# Substitutions in a nanobody against a Nocardia UspA domain protein

The target is a UspA domain-containing protein from Nocardia, and the sequence used may cover only one domain of it.

Target sequence: MGYQRIVVGTNGSESAQIAVAVAGELAAALDLDVTALSVWKEGGRKAGTDPAWADELTAAAAEILTAAGATRIHRSELPGTPGTVLLEVAASEPGTLLIIGGGSLGSSKARLLGSTANHVSHHSESDVVFTHKIPKRWTTVGLTTDGSDSSITAVRRGYDVAAALGARPFLVTAAKTDDAGAVTLAEVEGRADVADPDLFGHDVLTGVPAAEAICNAAWKYDLVVIGNRGMSGPARLLGSVANKVTHDIDTNLLLVNTTHP

Starting nanobody (VHH): QVQLVESGGGSVQPGESLRLSCQASGRISNLVAMAWYRQAPGKQRELVARIARDGFIKYGDSAWGRFTISRDNTRNTVYLQMTSLNVEDTAVYYCNGLSISSGRTVEVLQYWGRGTQVTVSS

Computed backbone of the complex, before any changes:
């Protein structure tokens, strides 16, 4: 319903290959067109990137997308700065879901790879998936909420993704007590306006600040969904909890832009 | 043109195992994935397992934990090892091949074998 196409960025890294595979599975599940986008740098030295390099990457990505189940696949190779081009392409059509590789530091903490992913997290007007793994099965999706209207928007979009993947949606909240969290999740469930609210699991997280609590719960979920708590204007797209989760989470993350429906 | 030929089907009792083979021939250099699908009487055709050229494997829900797909690149043959078979696994099993075009709008082409019958009965 909401998403109209997928754009996945690839630079040939292992992280990008994970992103391409996840993009193919999402394109299949949501029945969407998917574009593999590689950005080559103008004025770079011959050892780096050029149009032939970008062509090889999108050709390889098309094979991965096909094997993952995507059926409407497009290849695009553009010059420029990767983060800027990804954002421009994603913004060029409404309903674009942007997918890029996230990153991980082994057993310590996940973090975004390089300047591209960090730039996208702070500036994207499109919803973005930051990928960290290719699940063997899509089993569970964590839909984080604090009860706010913007978080409920993220819950609705995440519910649709979970349903398409055949995964069980869980409402997830960080609260001071189990009882307070349960009240919040009951209120959100009543307001979510989704097709089958009886499918929701509930996960109340206590004992630590929200971003840490969400990251500690990541092992339970194949995808975690969080709203960016978007503000009007481009300078303030990413809230502090969403920013910390984006940098630290060790599972796939859907960052929902709640300022643009 | 790509041709796909299945073999190894047959009748077995519940709990037994079978190994299906699919040999590809023709213009196989552009195949990016090969797969097994199955269709039981009265049901829609469903993915059992797919193996990509780079080795990535996806299993359908019916195959999870019991079936294994593998490939012999020197013989252009894909195998489906089925274990712990039960009556619900009775179906025609089809080999599938996927290829793609070289253009900016990628055309996915599918090739199908004629199928091989697997019957599980006591």

Numbering runs sequentially along each chain, with no antibody scheme. The site on the target comprised a helix face including Glu63, Thr66 and Ala67, a neighbouring strand from Ile73 to Glu77, and a loop from Ile134 to Trp138.

Every structure and binding outcome here was computed, and nothing was measured. Each design was made from, and compared with, the best one so far, called the reference. Substituted residues always belong to the nanobody.

## 1. Ile100Thr

Ile100, in CDR3, lay against Ala62, Glu63 and Thr66 of the target helix. Replacing it with threonine was predicted to be harmful. Thr100 reached only Thr66, so a smaller, more polar side chain probably covered this surface less well.

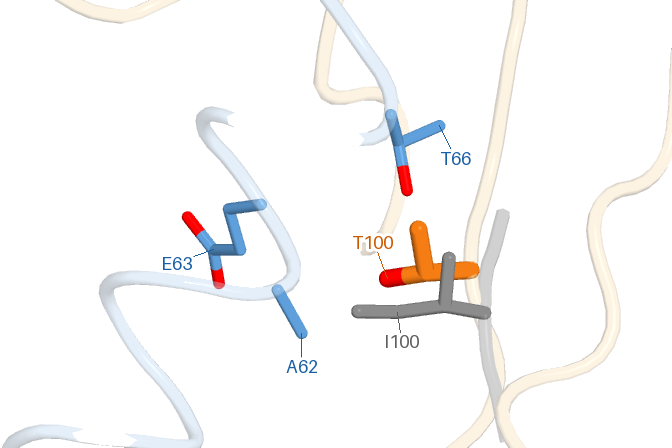
Ile100Thr with target Ala62, Glu63 and Thr66, showing the old side chain in gray, the new one in orange and target residues in blue. Here and below, any dashes link polar atoms that lie close in one sampled model; only those that persist from model to model count as bonds in the text.

## 2. Asp54Ser

Asp54, in CDR2, only grazed target Ile64. With serine there, computed binding went up, and this design became the reference. Ser54 was just as marginal a contact, but nearby nanobody Phe56 gained packing against target Ala21 and Ala67. Removing a charge beside a nonpolar patch may have let the loop settle closer.

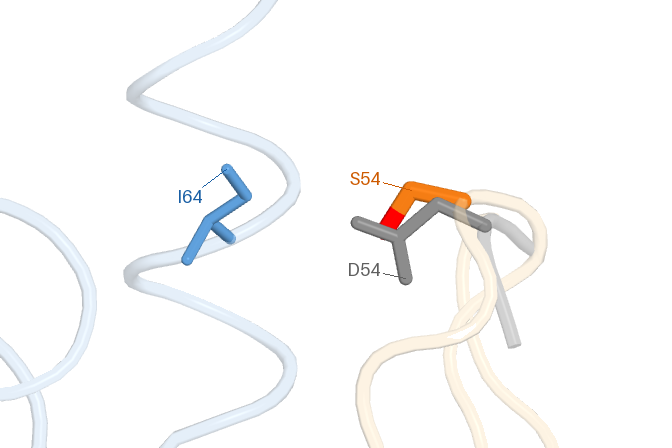
Asp54Ser beside target Ile64.

## 3. Ala33Gly

The methyl group of Ala33, in CDR1, rested on target Ala67. The glycine design was inferior by the score and was dropped. Gly33 made no consistent contact, suggesting that this small nonpolar contact mattered in the pose held at this stage.

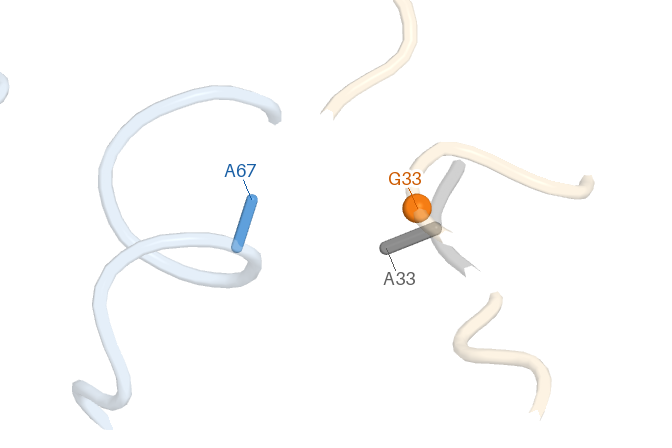
Ala33Gly beside target Ala67.

## 4. Arg50Met

Arg50, in CDR2, leaned on target Ala67 and hydrogen-bonded to its backbone. The methionine version was expected to be a weaker binder. Met50 kept the packing but could not donate the hydrogen bond, and nanobody Phe56 lost touch with target Ile134. Either loss may have contributed.

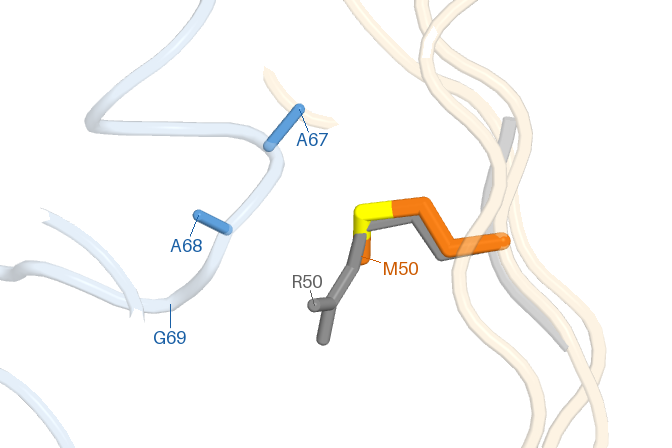
Arg50Met with target Ala67, Ala68 and Gly69.

## 5. Lys58Ser

Lys58, also in CDR2, made only glancing contact with target Glu25 and Ala68. The serine design was a far poorer predicted binder, and its complex could not be modelled with confidence. Such light contacts hardly explain so large an effect, although a long, positive side chain near Glu25 may have helped orient the nanobody.

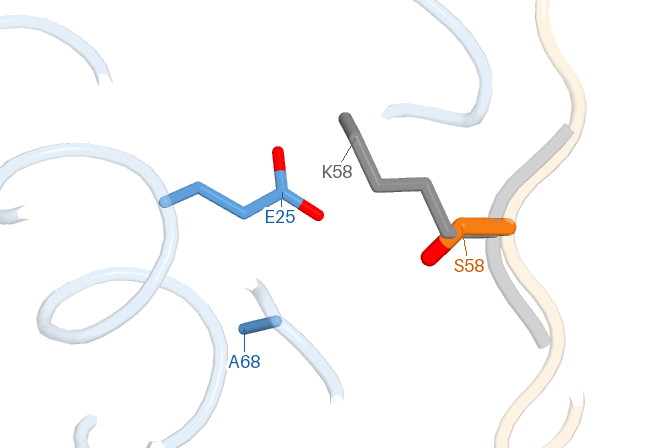
Lys58Ser laid onto the earlier design's pose, with target Glu25 and Ala68.

## 6. Ala52Pro

Ala52, in CDR2, just brushed target Ala67. Proline left computed binding about the same and was not adopted. Pro52 sat more fully against Ala67, and nanobody Lys58 came against target Glu25. Nanobody Phe56 meanwhile gave up target Ala67 and Ala68 for Ile18, so the gains and losses seem to have cancelled.

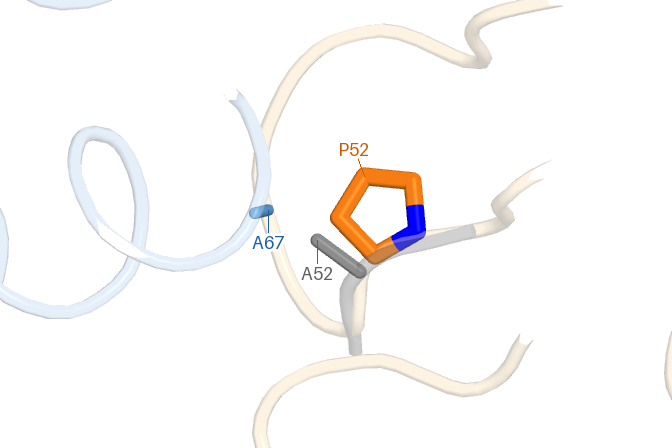
Ala52Pro beside target Ala67.

## 7. Arg50Lys

Arg50, with its packing and backbone hydrogen bond at target Ala67, was next changed to lysine. Computed binding went down. Lys50 kept the charge and both interactions, so the contacts do not explain the drop. Taken with the methionine result, it suggests that arginine's broad, flat guanidinium group mattered beyond simply donating a hydrogen bond.

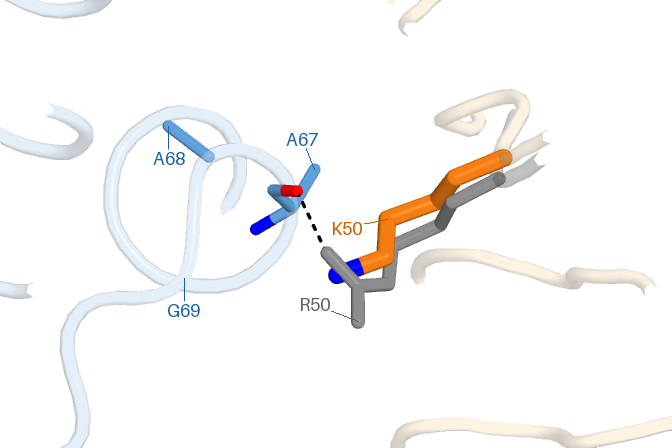
Arg50Lys with target Ala67, Ala68 and Gly69.

## 8. Ser102Lys

Ser102, in CDR3, hydrogen-bonded through its backbone to target Arg75. Lysine was predicted to be harmless but brought no gain, and serine stayed. Lys102 made the same bond, as one might expect of an interaction that does not use the side chain.

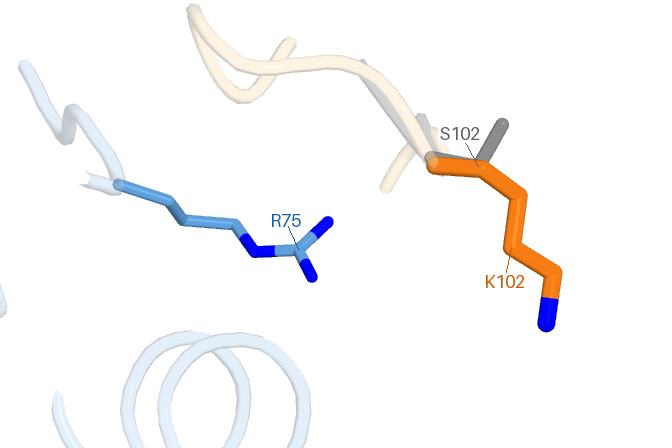
Ser102Lys beside target Arg75.

## 9. Ile100Pro

Ile100, still spanning target Ala62, Glu63 and Thr66, was this time replaced with proline. The design was superior by the score and became the reference, carrying Asp54Ser/Ile100Pro.

Pro100 touched Glu63 and Thr66 but not Ala62, and the wider interface shifted. Nanobody Val32 gained contact with target Ala67, Tyr59 formed a backbone-to-backbone hydrogen bond with target Lys136, and the Gly103 backbone bonded to target Arg75. Nanobody Arg50 and Phe56 both lost their interactions with Ala67. Proline restricts backbone rotation, so it may have held CDR3 in a shape that seated the whole nanobody better.

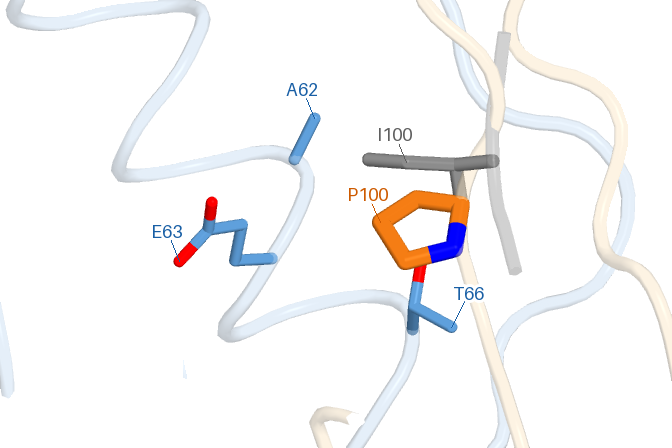
Ile100Pro with target Ala62, Glu63 and Thr66.

## 10. Pro100Thr

Pro100, resting on target Glu63 and Thr66, was then exchanged for threonine. This was predicted to be very harmful, and proline was kept. Thr100 touched the same residues, and nanobody Val106 even gained target Ala62, so lost contacts were not the explanation. Threonine had now trailed both isoleucine and proline, which suggests that the position favored a nonpolar side chain, with the ring's rigidity an added benefit.

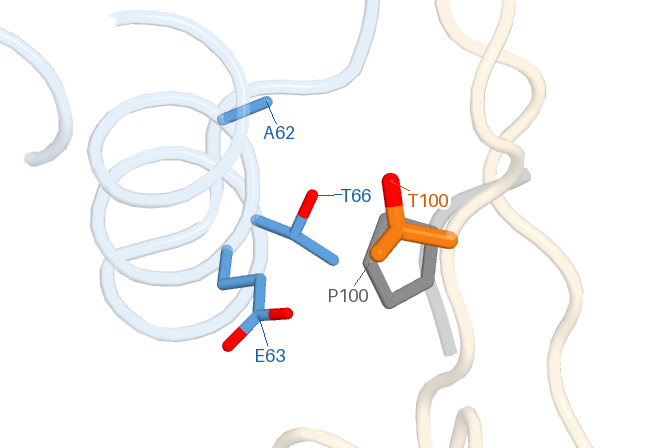
Pro100Thr with target Ala62, Glu63 and Thr66.

## 11. Phe56Val

Phe56, in CDR2, lay against target Ala21 and Ile134. With valine, the nanobody was expected to be a stronger binder, making Asp54Ser/Phe56Val/Ile100Pro the reference. Val56 retained only the Ile134 contact. The contacts give no clear reason for the gain, but a compact hydrophobic group may have fitted more easily than an aromatic ring.

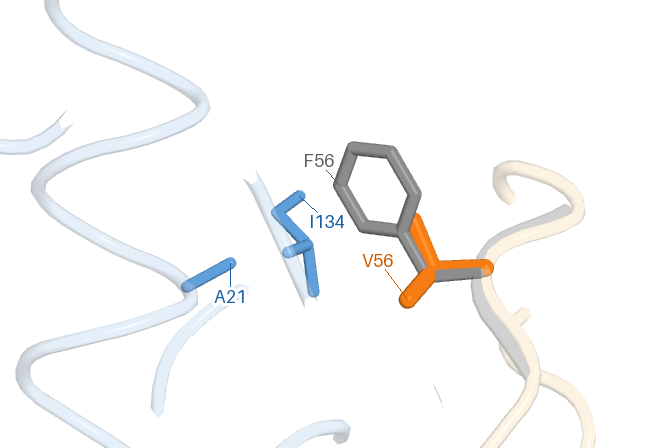
Phe56Val with target Ala21 and Ile134.

## 12. Arg104Lys

Arg104, in CDR3, formed salt bridges with target Asp55 and Glu77 and a backbone-to-backbone hydrogen bond with Arg75, whose positive charge lay close by. Lysine was predicted to be neutral and was not carried forward. Lys104 preserved this arrangement and added packing against Arg75 and Glu77. Either positive side chain apparently satisfied the acidic pair.

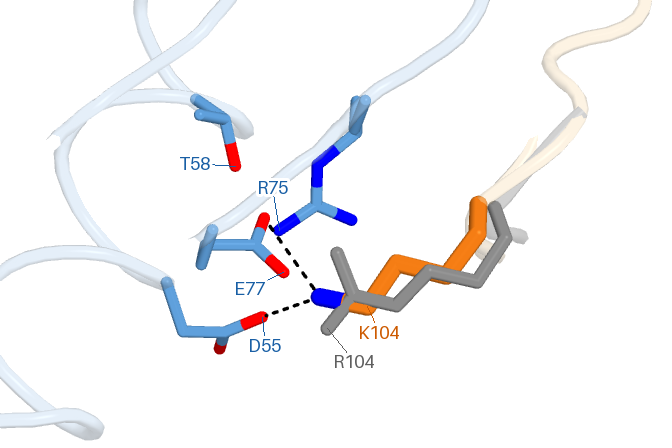
Arg104Lys with target Asp55, Thr58, Arg75 and Glu77.

## 13. Ser102Tyr

By this stage, Ser102 had no persistent contact with the target. Tyrosine left computed binding essentially unchanged, so the reference stood. Tyr102 found no partner either. Together with the lysine result, this suggests that the side chain here had little role in the interface.

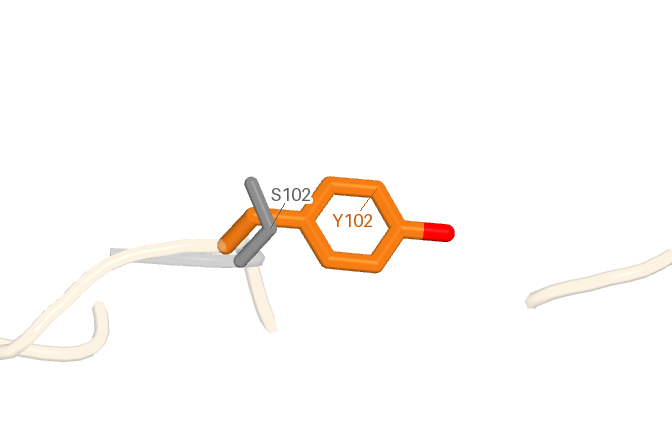
Ser102Tyr, with no target residue close enough to be drawn.

## 14. Ala33Gly

Ala33 still rested on target Ala67 when glycine was tried in the current reference. The design was about level by the score, and alanine was retained. Gly33 only skimmed Ala67, while nanobody Arg50 gained a hydrogen bond to the backbone of target Ala68. That bond may have offset the missing methyl group. The contrast with design 3 showed that a substitution's predicted effect can depend on the rest of the sequence.

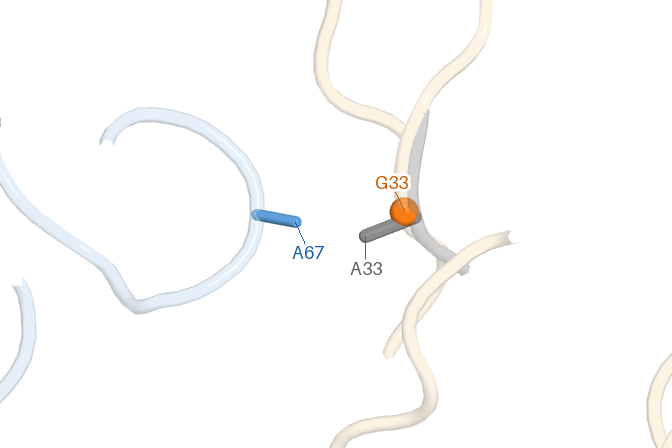
Ala33Gly beside target Ala67.

## 15. Val106Ile

Val106, in CDR3, made a backbone-to-backbone hydrogen bond with target Ile73 and nestled against Ile73 and Arg75. Isoleucine made no real difference to computed binding and was not kept. Ile106 preserved the bond and the Ile73 packing while trading Arg75 for Ala62. Both branched hydrophobic residues seemed to suit this spot between strand and helix.

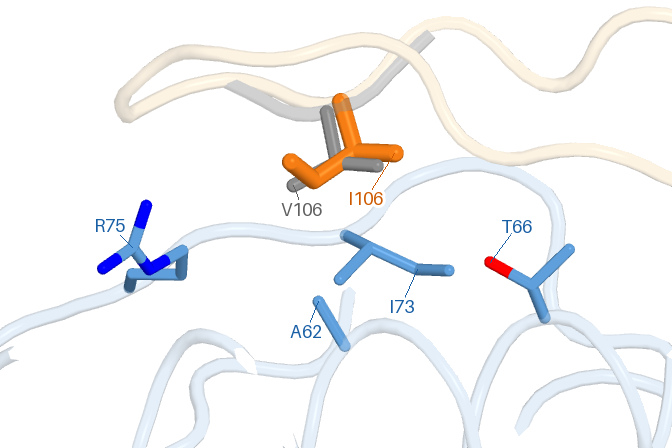
Val106Ile with target Ala62, Thr66, Ile73 and Arg75.

## The final design and what the target favors

The best design was Asp54Ser/Phe56Val/Ile100Pro, from design 11. It was a far better predicted binder than the starting nanobody, and its interface was modelled with confidence.

Final sequence: QVQLVESGGGSVQPGESLRLSCQASGRISNLVAMAWYRQAPGKQRELVARIARSGVIKYGDSAWGRFTISRDNTRNTVYLQMTSLNVEDTAVYYCNGLSPSSGRTVEVLQYWGRGTQVTVSS

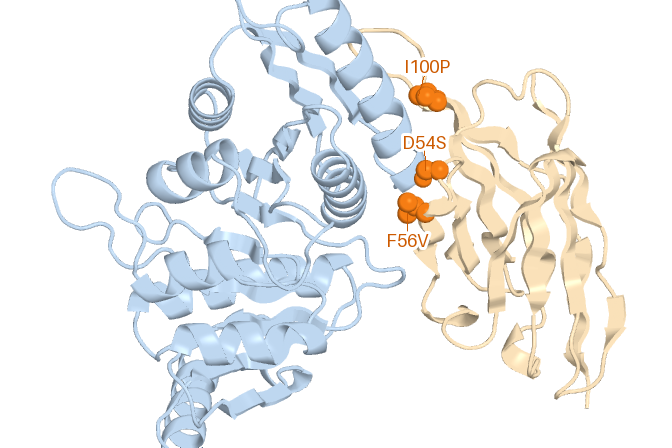
The whole final complex, with the target in pale blue, the nanobody in pale orange and the side chains that differ from the start as orange spheres.

The predictions favored nonpolar cover for the target helix around Glu63, Thr66 and Ala67, supplied by nanobody Val32, Ala33, Leu98, Pro100 and Val108. Proline was the best residue tried at 100. Along the target strand, they favored backbone pairing, with arginine or lysine at nanobody 104 facing Asp55 and Glu77, and valine or isoleucine at 106 against Ile73.

In CDR2, serine was preferred to aspartate at 54, and valine to phenylalanine at 56, against target Ile134. Lys58 ended in a salt bridge with target Glu25. Other contacts were present but never tested by substitution: nanobody Arg53 paired with target Glu63, while Tyr59, Asp61 and Trp64 held the target loop at Lys136 and Arg137.

The predictions argued most strongly against serine at 58 and threonine at 100. They also disfavored methionine or lysine in place of Arg50, though both were tried before that residue lost its Ala67 contacts. Glycine at 33 was at best neutral, while position 102 tolerated both replacements tried and gained from neither.